# A nanobody against a cyclodeaminase/cyclohydrolase family protein

The nanobody covers a helical surface of a cyclodeaminase/cyclohydrolase family protein from an Omnitrophica bacterium, where lysine and arginine side chains border hydrophobic patches. All structures and binding outcomes here are computed, not measured.

Target: MRSYRLKFKAYLDDLGKRKASPGGGSTVALAFCLGVSLLEKAVSYSLVLKPKNFGQGQRNKKLRKGLEVLKSLKKKIYPCIDRDSVIFAKIMANQGARRRQFIQQSEKIIIQLADSSQKAFLLAKALESGIKKSIISDYYIGLELIKIALLGSILNLEANQTMFGRKNRYINKFKKALEKWQRS

Starting nanobody: QVQLVESVGGLVQPGDSLRLSCAASGPTFDDLAMAWFRQVPGKEREFVSHIDVVGITNYADSVEGRFTISRDSAKRTVYLQMNTLAPEDTAAYYCAASSRLSIEFWKPSGYDSWGQGTLVTVSS

Folding the sequences together gives this model.
């Protein structure tokens, strides 16, 4: 039996310490990856091994393509768990034009996470009616983690706006998407 | 309500290409799944191709490799590029949209908005 708590211990301990990183940016990326992994599980359990008719075949085809998109999104975001801390440290250690470059890199990472959260959520909704009842709770937990990842991205963009005097035109777009999702 | 308007179809020779477009009016184009269906008189509407809200595409077996669906959010338009046309492709082509996202993308009942259709004729 694997011990997952031991694999997470150092991260959780560091996350709770009085130090600049890891922090919310790393945690939001992790929440996204957890959410997508549960969606991958739900989709995988919903595939029919030997489709017996046209409809089952077409459903499997959509689920498989959806699974590949989910895997691609997770692969793209997974490095952000660590990269957020590295970029923040570079912001604090630099001034002038170099500091502005790192702030821009930080914003690009957060926007990438927000965009990936939107894609993952919309994809999950398009697949929902194909998810087996036996795994539907993991699907919903995954979906809620994706909502948290979008919310956390918004909070991080707002924090950057306050801390570094940066305006970001995407914040209202992401807030509108989150409001729509929470009503559904 | 989304309104859909297909481009003019045409009369073409076997082996030719033709591109159909479908302009969508109304709110929330980016939240719509879009599809093309076709119909020969006396038969049910047949699934041709589908593009969902995140860009995943699906095709009927009879057109896969020859037809390509795509969308342009800035122009609020979906396209069907039809290559290597054959007489069997002769049909009225319909653009369809769905705001009710469903795994059953190949079923006409999953779509809540339809164009009026455009005729494509491939000479025999």
């Amino acid at each position: 039996m694997r011990s997952y708590r031991l694999k997470f211990k150092a991260y959780l301990d560091d996350l709770g310490k009085r130090k600049a990183s890891p922090g919310g940016g790393s945690t939001v990326a992790l929440a996204f990856c957890l959410g997508v992994s549960l969606l991958e599980k739900a989709v995988s359990y919903s595939l029919v091994l030997k489709p017996k008719n046209f409809g089952q075949g077409q459903r499997n085809k959509k689920l498989r393509k959806g699974l590949e998109v989910l895997k691609s999104l997770k692969k793209k975001i997974y490095p952000c768990i660590d990269r957020d801390s590295v970029i923040f440290a570079k912001i604090m250690a630099n001034q002038g034009a170099r500091r502005r470059q790192f702030i821009q890199q930080s914003e690009k990472i957060i926007i990438q996470l927000a965009d990936s959260s939107q894609k993952a959520f919309l994809l999950a909704k398009a697949l929902e009616s194909g998810i087996k009842k036996s795994i539907i709770s993991d699907y919903y937990i995954g979906l809620e983690l994706i909502k948290i990842a979008l919310l956390g991205s918004i909070l991080n963009l707002e924090a950057n706006q306050t801390m570094f005097g940066r305006k970001n035109r995407y914040i209202n777009k992401f807030k509108k998407a989150l409001e729509k999702w929470q009503r559904s | 309500q989304v309104q859909l308007v297909e481009s003019v179809g045409g009369l073409v020779q076997p082996g030719d290409s033709l591109r159909l477009s479908c302009a969508a009016s109304g709110p929330t184009f980016d939240d719509l799944a879009m599809a093309w269906f076709r119909q020969v008189p006396g038969k049910e509407r047949e699934f041709v191709s589908h593009i969902d809200v995140v860009g995943i595409t699906n095709y009927a077996d009879s057109v896969e490799g020859r037809f390509t669906i795509s969308r342009d959010s800035a122009k609020r338009t979906v396209y069907l590029q039809m290559n290597t046309l054959a007489p069997e492709d002769t049909a009225a082509y319909y653009c369809a949209a769905s705001s009710r996202l469903s795994i059953e993308f190949w079923k006409p009942s999953g779509y809540d908005s339809w164009g009026q259709g455009t005729l494509v004729t491939v000479s025999s």

Numbering is sequential along each chain, not by an antibody scheme. Every substitution is in the binder, and each design is compared with the template, the best design so far.

## H50G + S102L

What is your call on H50G + S102L: keep, cut, or indifferent?

Prediction: Cut; binding worsens sharply.

Binder H50 in CDR2 only grazes target K62, and S102 in CDR3 lightly touches target A126 and S129. The variant cannot be placed reliably on the target. Glycine may leave a cavity, or leucine may crowd the helix.

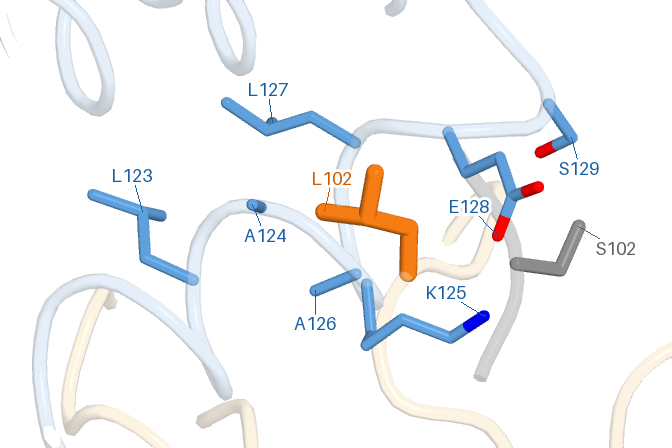
S102L near target A126 and S129, with the old side chain gray, the new one orange and target residues blue. In every panel, a dashed line is a polar contact in that particular model; the description keeps to bonds found in a majority of the models.

## V54T + W106F

Is the effect of V54T + W106F on affinity positive, negative, or null?

Prediction: Positive.

In CDR2, threonine keeps valine's packing against target K119, L122 and L123 and adds a hydrogen bond involving backbone with K119. In CDR3, the smaller phenylalanine covers target F54, G55, Q58 and R59, as tryptophan does. Binder H50, Y59 and I103 gain hydrogen bonds, while binder D52 loses packing against target K62. Both substitutions enter the template, and this comparison cannot divide the credit.

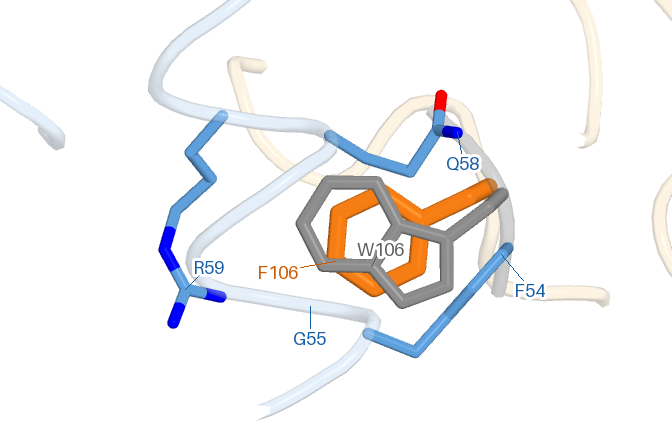
W106F beside target F54, G55, Q58 and R59.

## S98T

How would you rate S98T for affinity: positive, negative, or null?

Prediction: Positive, most likely.

Neither residue at this CDR3 position makes lasting contact with the target, and binder H50 loses its hydrogen bond to target K62, so the contacts do not explain the gain. The branched threonine may steady the base of the loop. S98T is carried forward.

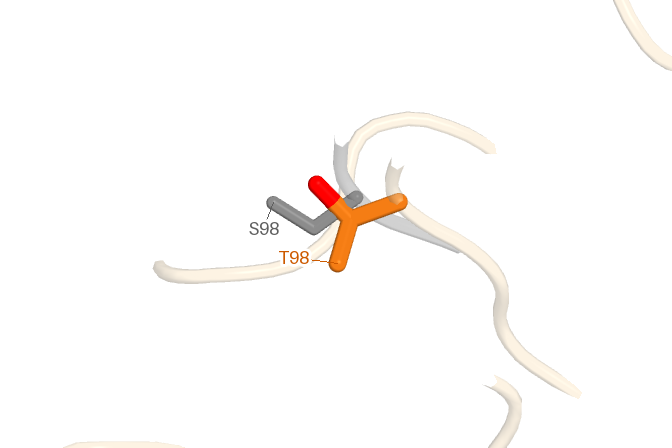
S98T, with no target residue close enough to draw.

## K107I

How does K107I affect the binder's recognition of the target?

Prediction: Recognition suffers badly.

Binder K107 in CDR3 has no persistent target contact, yet isoleucine leaves the complex without a dependable arrangement. The contacts offer no reason; perhaps a branched, hydrophobic residue disturbs the loop next to binder F106.

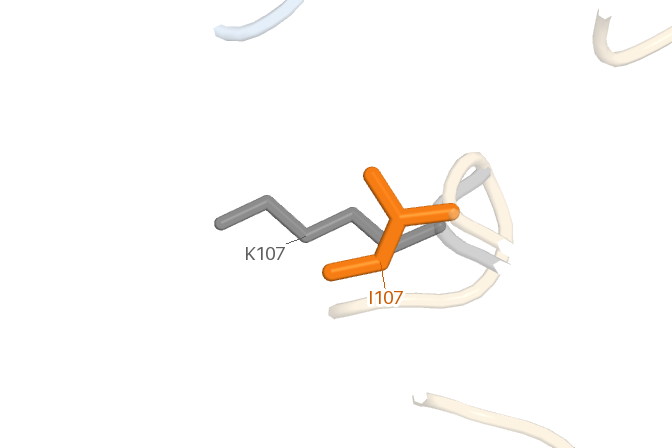
K107I, with no target residue within drawing range.

## T57D

Would T57D help or hurt the interaction with the target?

Prediction: Hurt, by a wide margin.

Binder T57 in CDR2 shares a backbone hydrogen bond with target K65. Aspartate looks like a natural partner for lysine, but no convincing complex emerges. Charge complementarity is apparently not enough in this template.

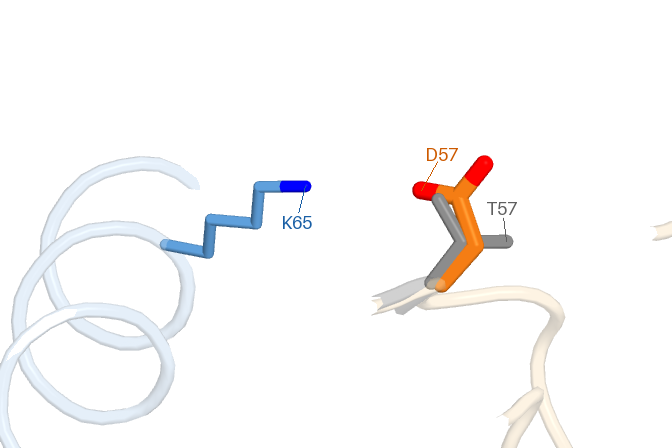
T57D beside target K65.

## D52E + Y59L

Keep, cut, or indifferent: where does D52E + Y59L fall?

Prediction: Cut; binding is much weaker.

In CDR2, D52 forms a salt bridge with target K62, and Y59 makes backbone hydrogen bonds with target Q58 and K61. The variant's placement is uncertain. The longer glutamate may misalign the bridge, or losing the tyrosine ring may shift the backbone.

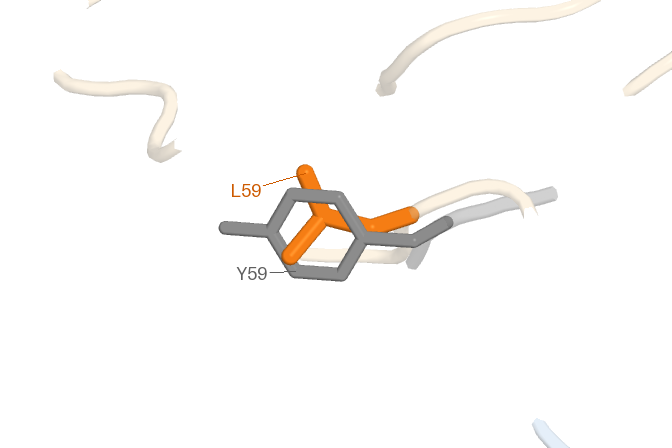
Y59L, with no target residue near enough to show.

## F106W

Is the effect of F106W on affinity positive, negative, or null?

Prediction: Strongly negative.

The restored tryptophan still covers target F54, G55, Q58 and R59. However, binder framework residue F47 loses its packing against target F54 and Q58, and binder Y59 loses its hydrogen bond to Q58. The larger ring may hold these neighbours away from the helix.

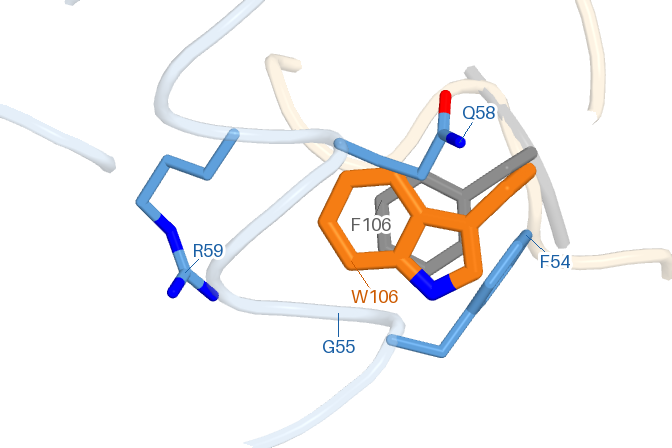
F106W against target F54, G55, Q58 and R59.

## S102A + F105Y

How does S102A + F105Y rate for affinity: positive, negative, or null?

Prediction: Very negative, most likely.

In CDR3, S102 brushes target A126, while F105 rests against target Q58 and K62. Removing one hydroxyl and adding another leaves no trustworthy binding arrangement. Tyrosine may bury a polar group without a partner, though the loss of serine could also matter.

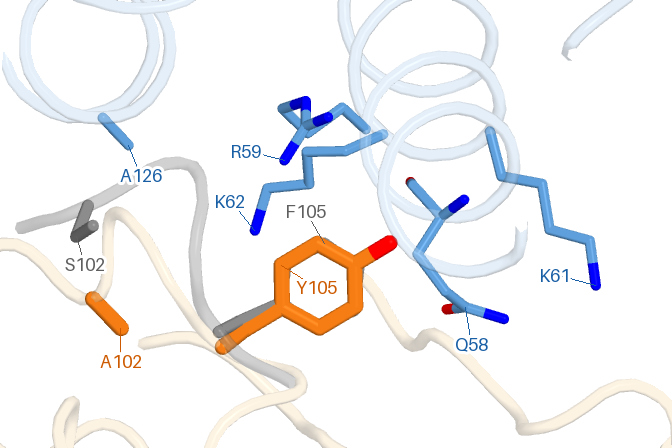
F105Y and S102A with target Q58, R59, K61, K62 and A126.

## T54V + F106W + G110L

What does T54V + F106W + G110L do to recognition of the target?

Prediction: Recognition looks essentially the same.

Valine keeps packing against target K119 and L123 but loses the K119 hydrogen bond and the contact with target L122. Tryptophan covers its usual patch, and the same binder F47 and Y59 contacts vanish. Position 110 in CDR3 makes no regular target contact before or after.

Tryptophan's cost therefore seems to depend on context, and the contacts do not show what offsets it. The template stays.

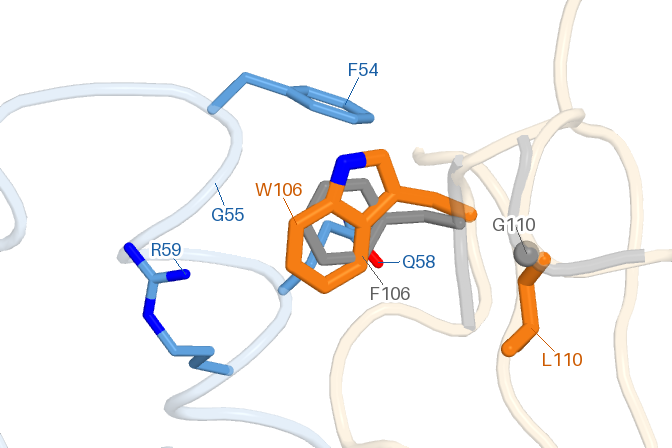
F106W and G110L, with target F54, G55, Q58 and R59.

## F106L

Would F106L help or hurt the interaction?

Prediction: Hurt, considerably.

Leucine replaces the ring lying over target F54, G55, Q58 and R59, and the binder finds no well-defined position. Since leucine is also hydrophobic, this suggests that the patch favors a flat aromatic face, which can lie close to a helix at a glycine.

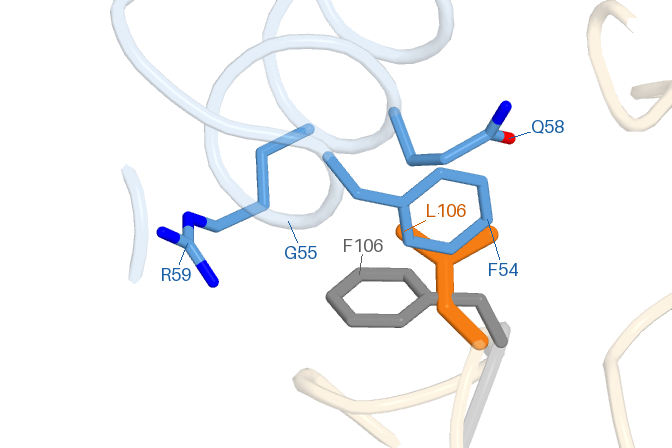
F106L near target F54, G55, Q58 and R59.

## I103L + F105Y + F106S

What is your call on I103L + F105Y + F106S: keep, cut, or indifferent?

Prediction: Cut; binding falls steeply.

Binder I103 nestles among target R59, K62, L63, L127 and G130, with a main-chain hydrogen bond to target A126. Binder F105 and F106 cover the adjoining patch around target Q58. With all three altered, no reliable complex forms in the model. Losing the ring at 106 is a plausible cause, but is not isolated here.

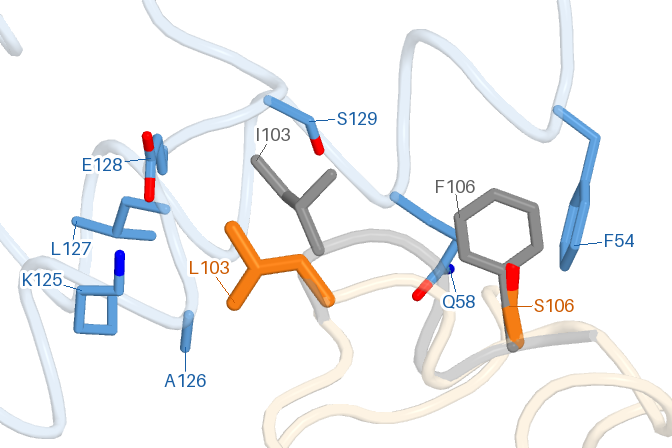
I103L and F106S with target F54, Q58, A126, L127 and S129.

## E104G + F105H + F106H

Is the effect of E104G + F105H + F106H on affinity positive, negative, or null?

Prediction: Heavily negative.

Glycine removes the CDR3 carboxylate that pairs with target R59. The histidines put smaller, more polar rings where phenylalanines meet target F54, Q58 and K62. The binder's position becomes doubtful, perhaps because charge pairing and hydrophobic burial are reduced together.

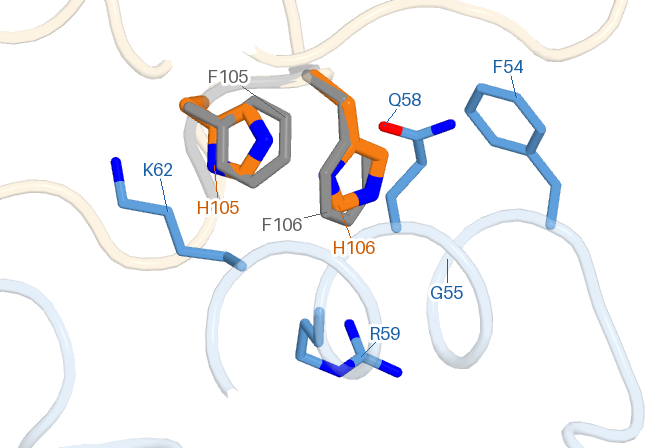
F105H and F106H with target F54, G55, Q58, R59 and K62.

## N58S + F106W + D112E

How would you rate N58S + F106W + D112E for affinity?

Prediction: Markedly negative, most likely.

In CDR2, serine keeps asparagine's glancing contacts with target Q58, K62 and K65, but not K61. Position 112 in CDR3 remains without stable target contacts. Tryptophan covers the same patch, again with binder F47's packing lost, and binder Y59 loses its hydrogen bond to target K61.

Binder D31 gains a salt bridge to target K180, and I103 a hydrogen bond to target S129, but these apparently do not compensate.

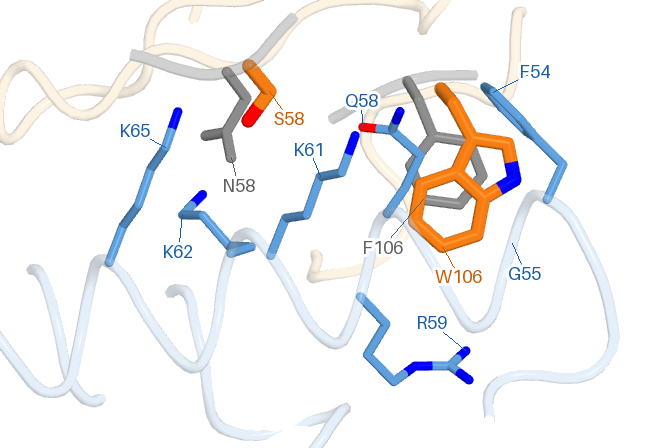
F106W and N58S with target F54, Q58, K61, K62 and K65.

## T54E + I103D + F105D

How does T54E + I103D + F105D affect recognition of the target?

Prediction: Recognition suffers greatly.

Acids replace binder T54, which lies against target K119, L122 and L123, and binder I103 and F105, which both meet target K62. No credible arrangement results. Despite the nearby lysines, these are packing sites, where burying carboxylates probably costs more than charge attraction returns.

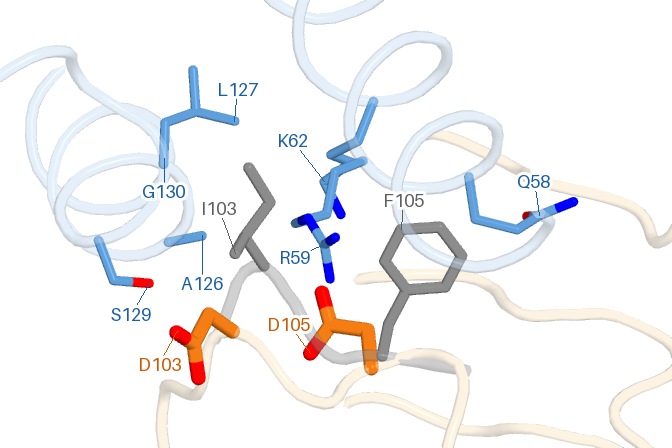
I103D and F105D with target Q58, R59, K62 and L127.

## T57D + N58T + G110E

Would T57D + N58T + G110E help or hurt the interaction?

Prediction: Help.

Binder D57 keeps the backbone hydrogen bond with target K65 and adds a salt bridge to it. Binder T58 settles against target K62, which asparagine only skims, while E110 makes no sustained target contact.

Binder H50 and D52 regain their lost contacts with target K62, and S102 gains a hydrogen bond to target E128. Some packing against target K119, L123 and A126 is lost. Since T57D alone fares poorly, N58T, G110E or both seem to make the difference. All three are carried forward.

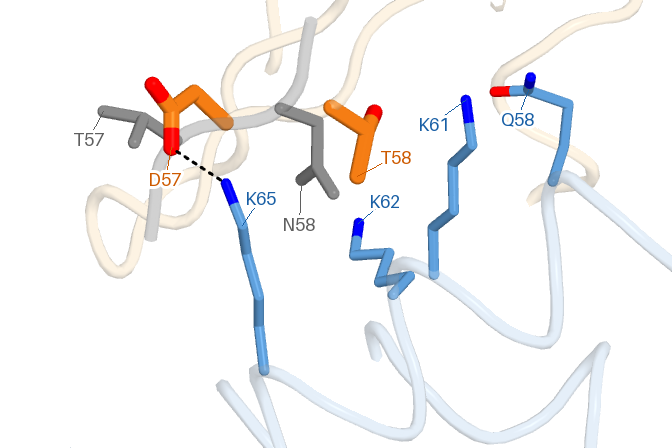
N58T and T57D beside target Q58, K61, K62 and K65.

## The resulting nanobody

The best design carries V54T + T57D + N58T + S98T + W106F + G110E. It is predicted to bind far better than the starting nanobody, with moderate confidence in the modelled interface.

Final nanobody: QVQLVESVGGLVQPGDSLRLSCAASGPTFDDLAMAWFRQVPGKEREFVSHIDVTGIDTYADSVEGRFTISRDSAKRTVYLQMNTLAPEDTAAYYCAATSRLSIEFFKPSEYDSWGQGTLVTVSS

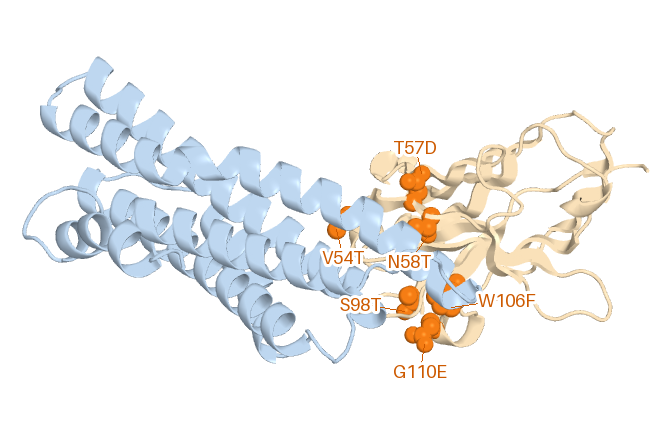
The final complex, with the target pale blue, the binder pale orange and side chains that differ from the start as orange spheres.

## What this target wants from a binder

The predictions favor an aromatic ring at binder position 106 over target F54, G55, Q58 and R59, preferably phenylalanine, flanked by binder F47 and F105. They also favor keeping binder I103, with V53, T54 and L101 against the target's L122 region and I56 against target V69.

Acids suit the positions that pair with the target's basic residues: binder D31 with K180, D52 with K62, D61 and E64 with K61, and E104 with R59. Binder D57 pairs with target K65, but is favored only in the company of T58 and E110.

Away from the contacts, the predictions favor threonine at binder 98 and lysine over isoleucine at 107. They argue against leucine at 106 and, on evidence from combined substitutions only, against acids at packing positions 54, 103 and 105 or more polar rings at 105.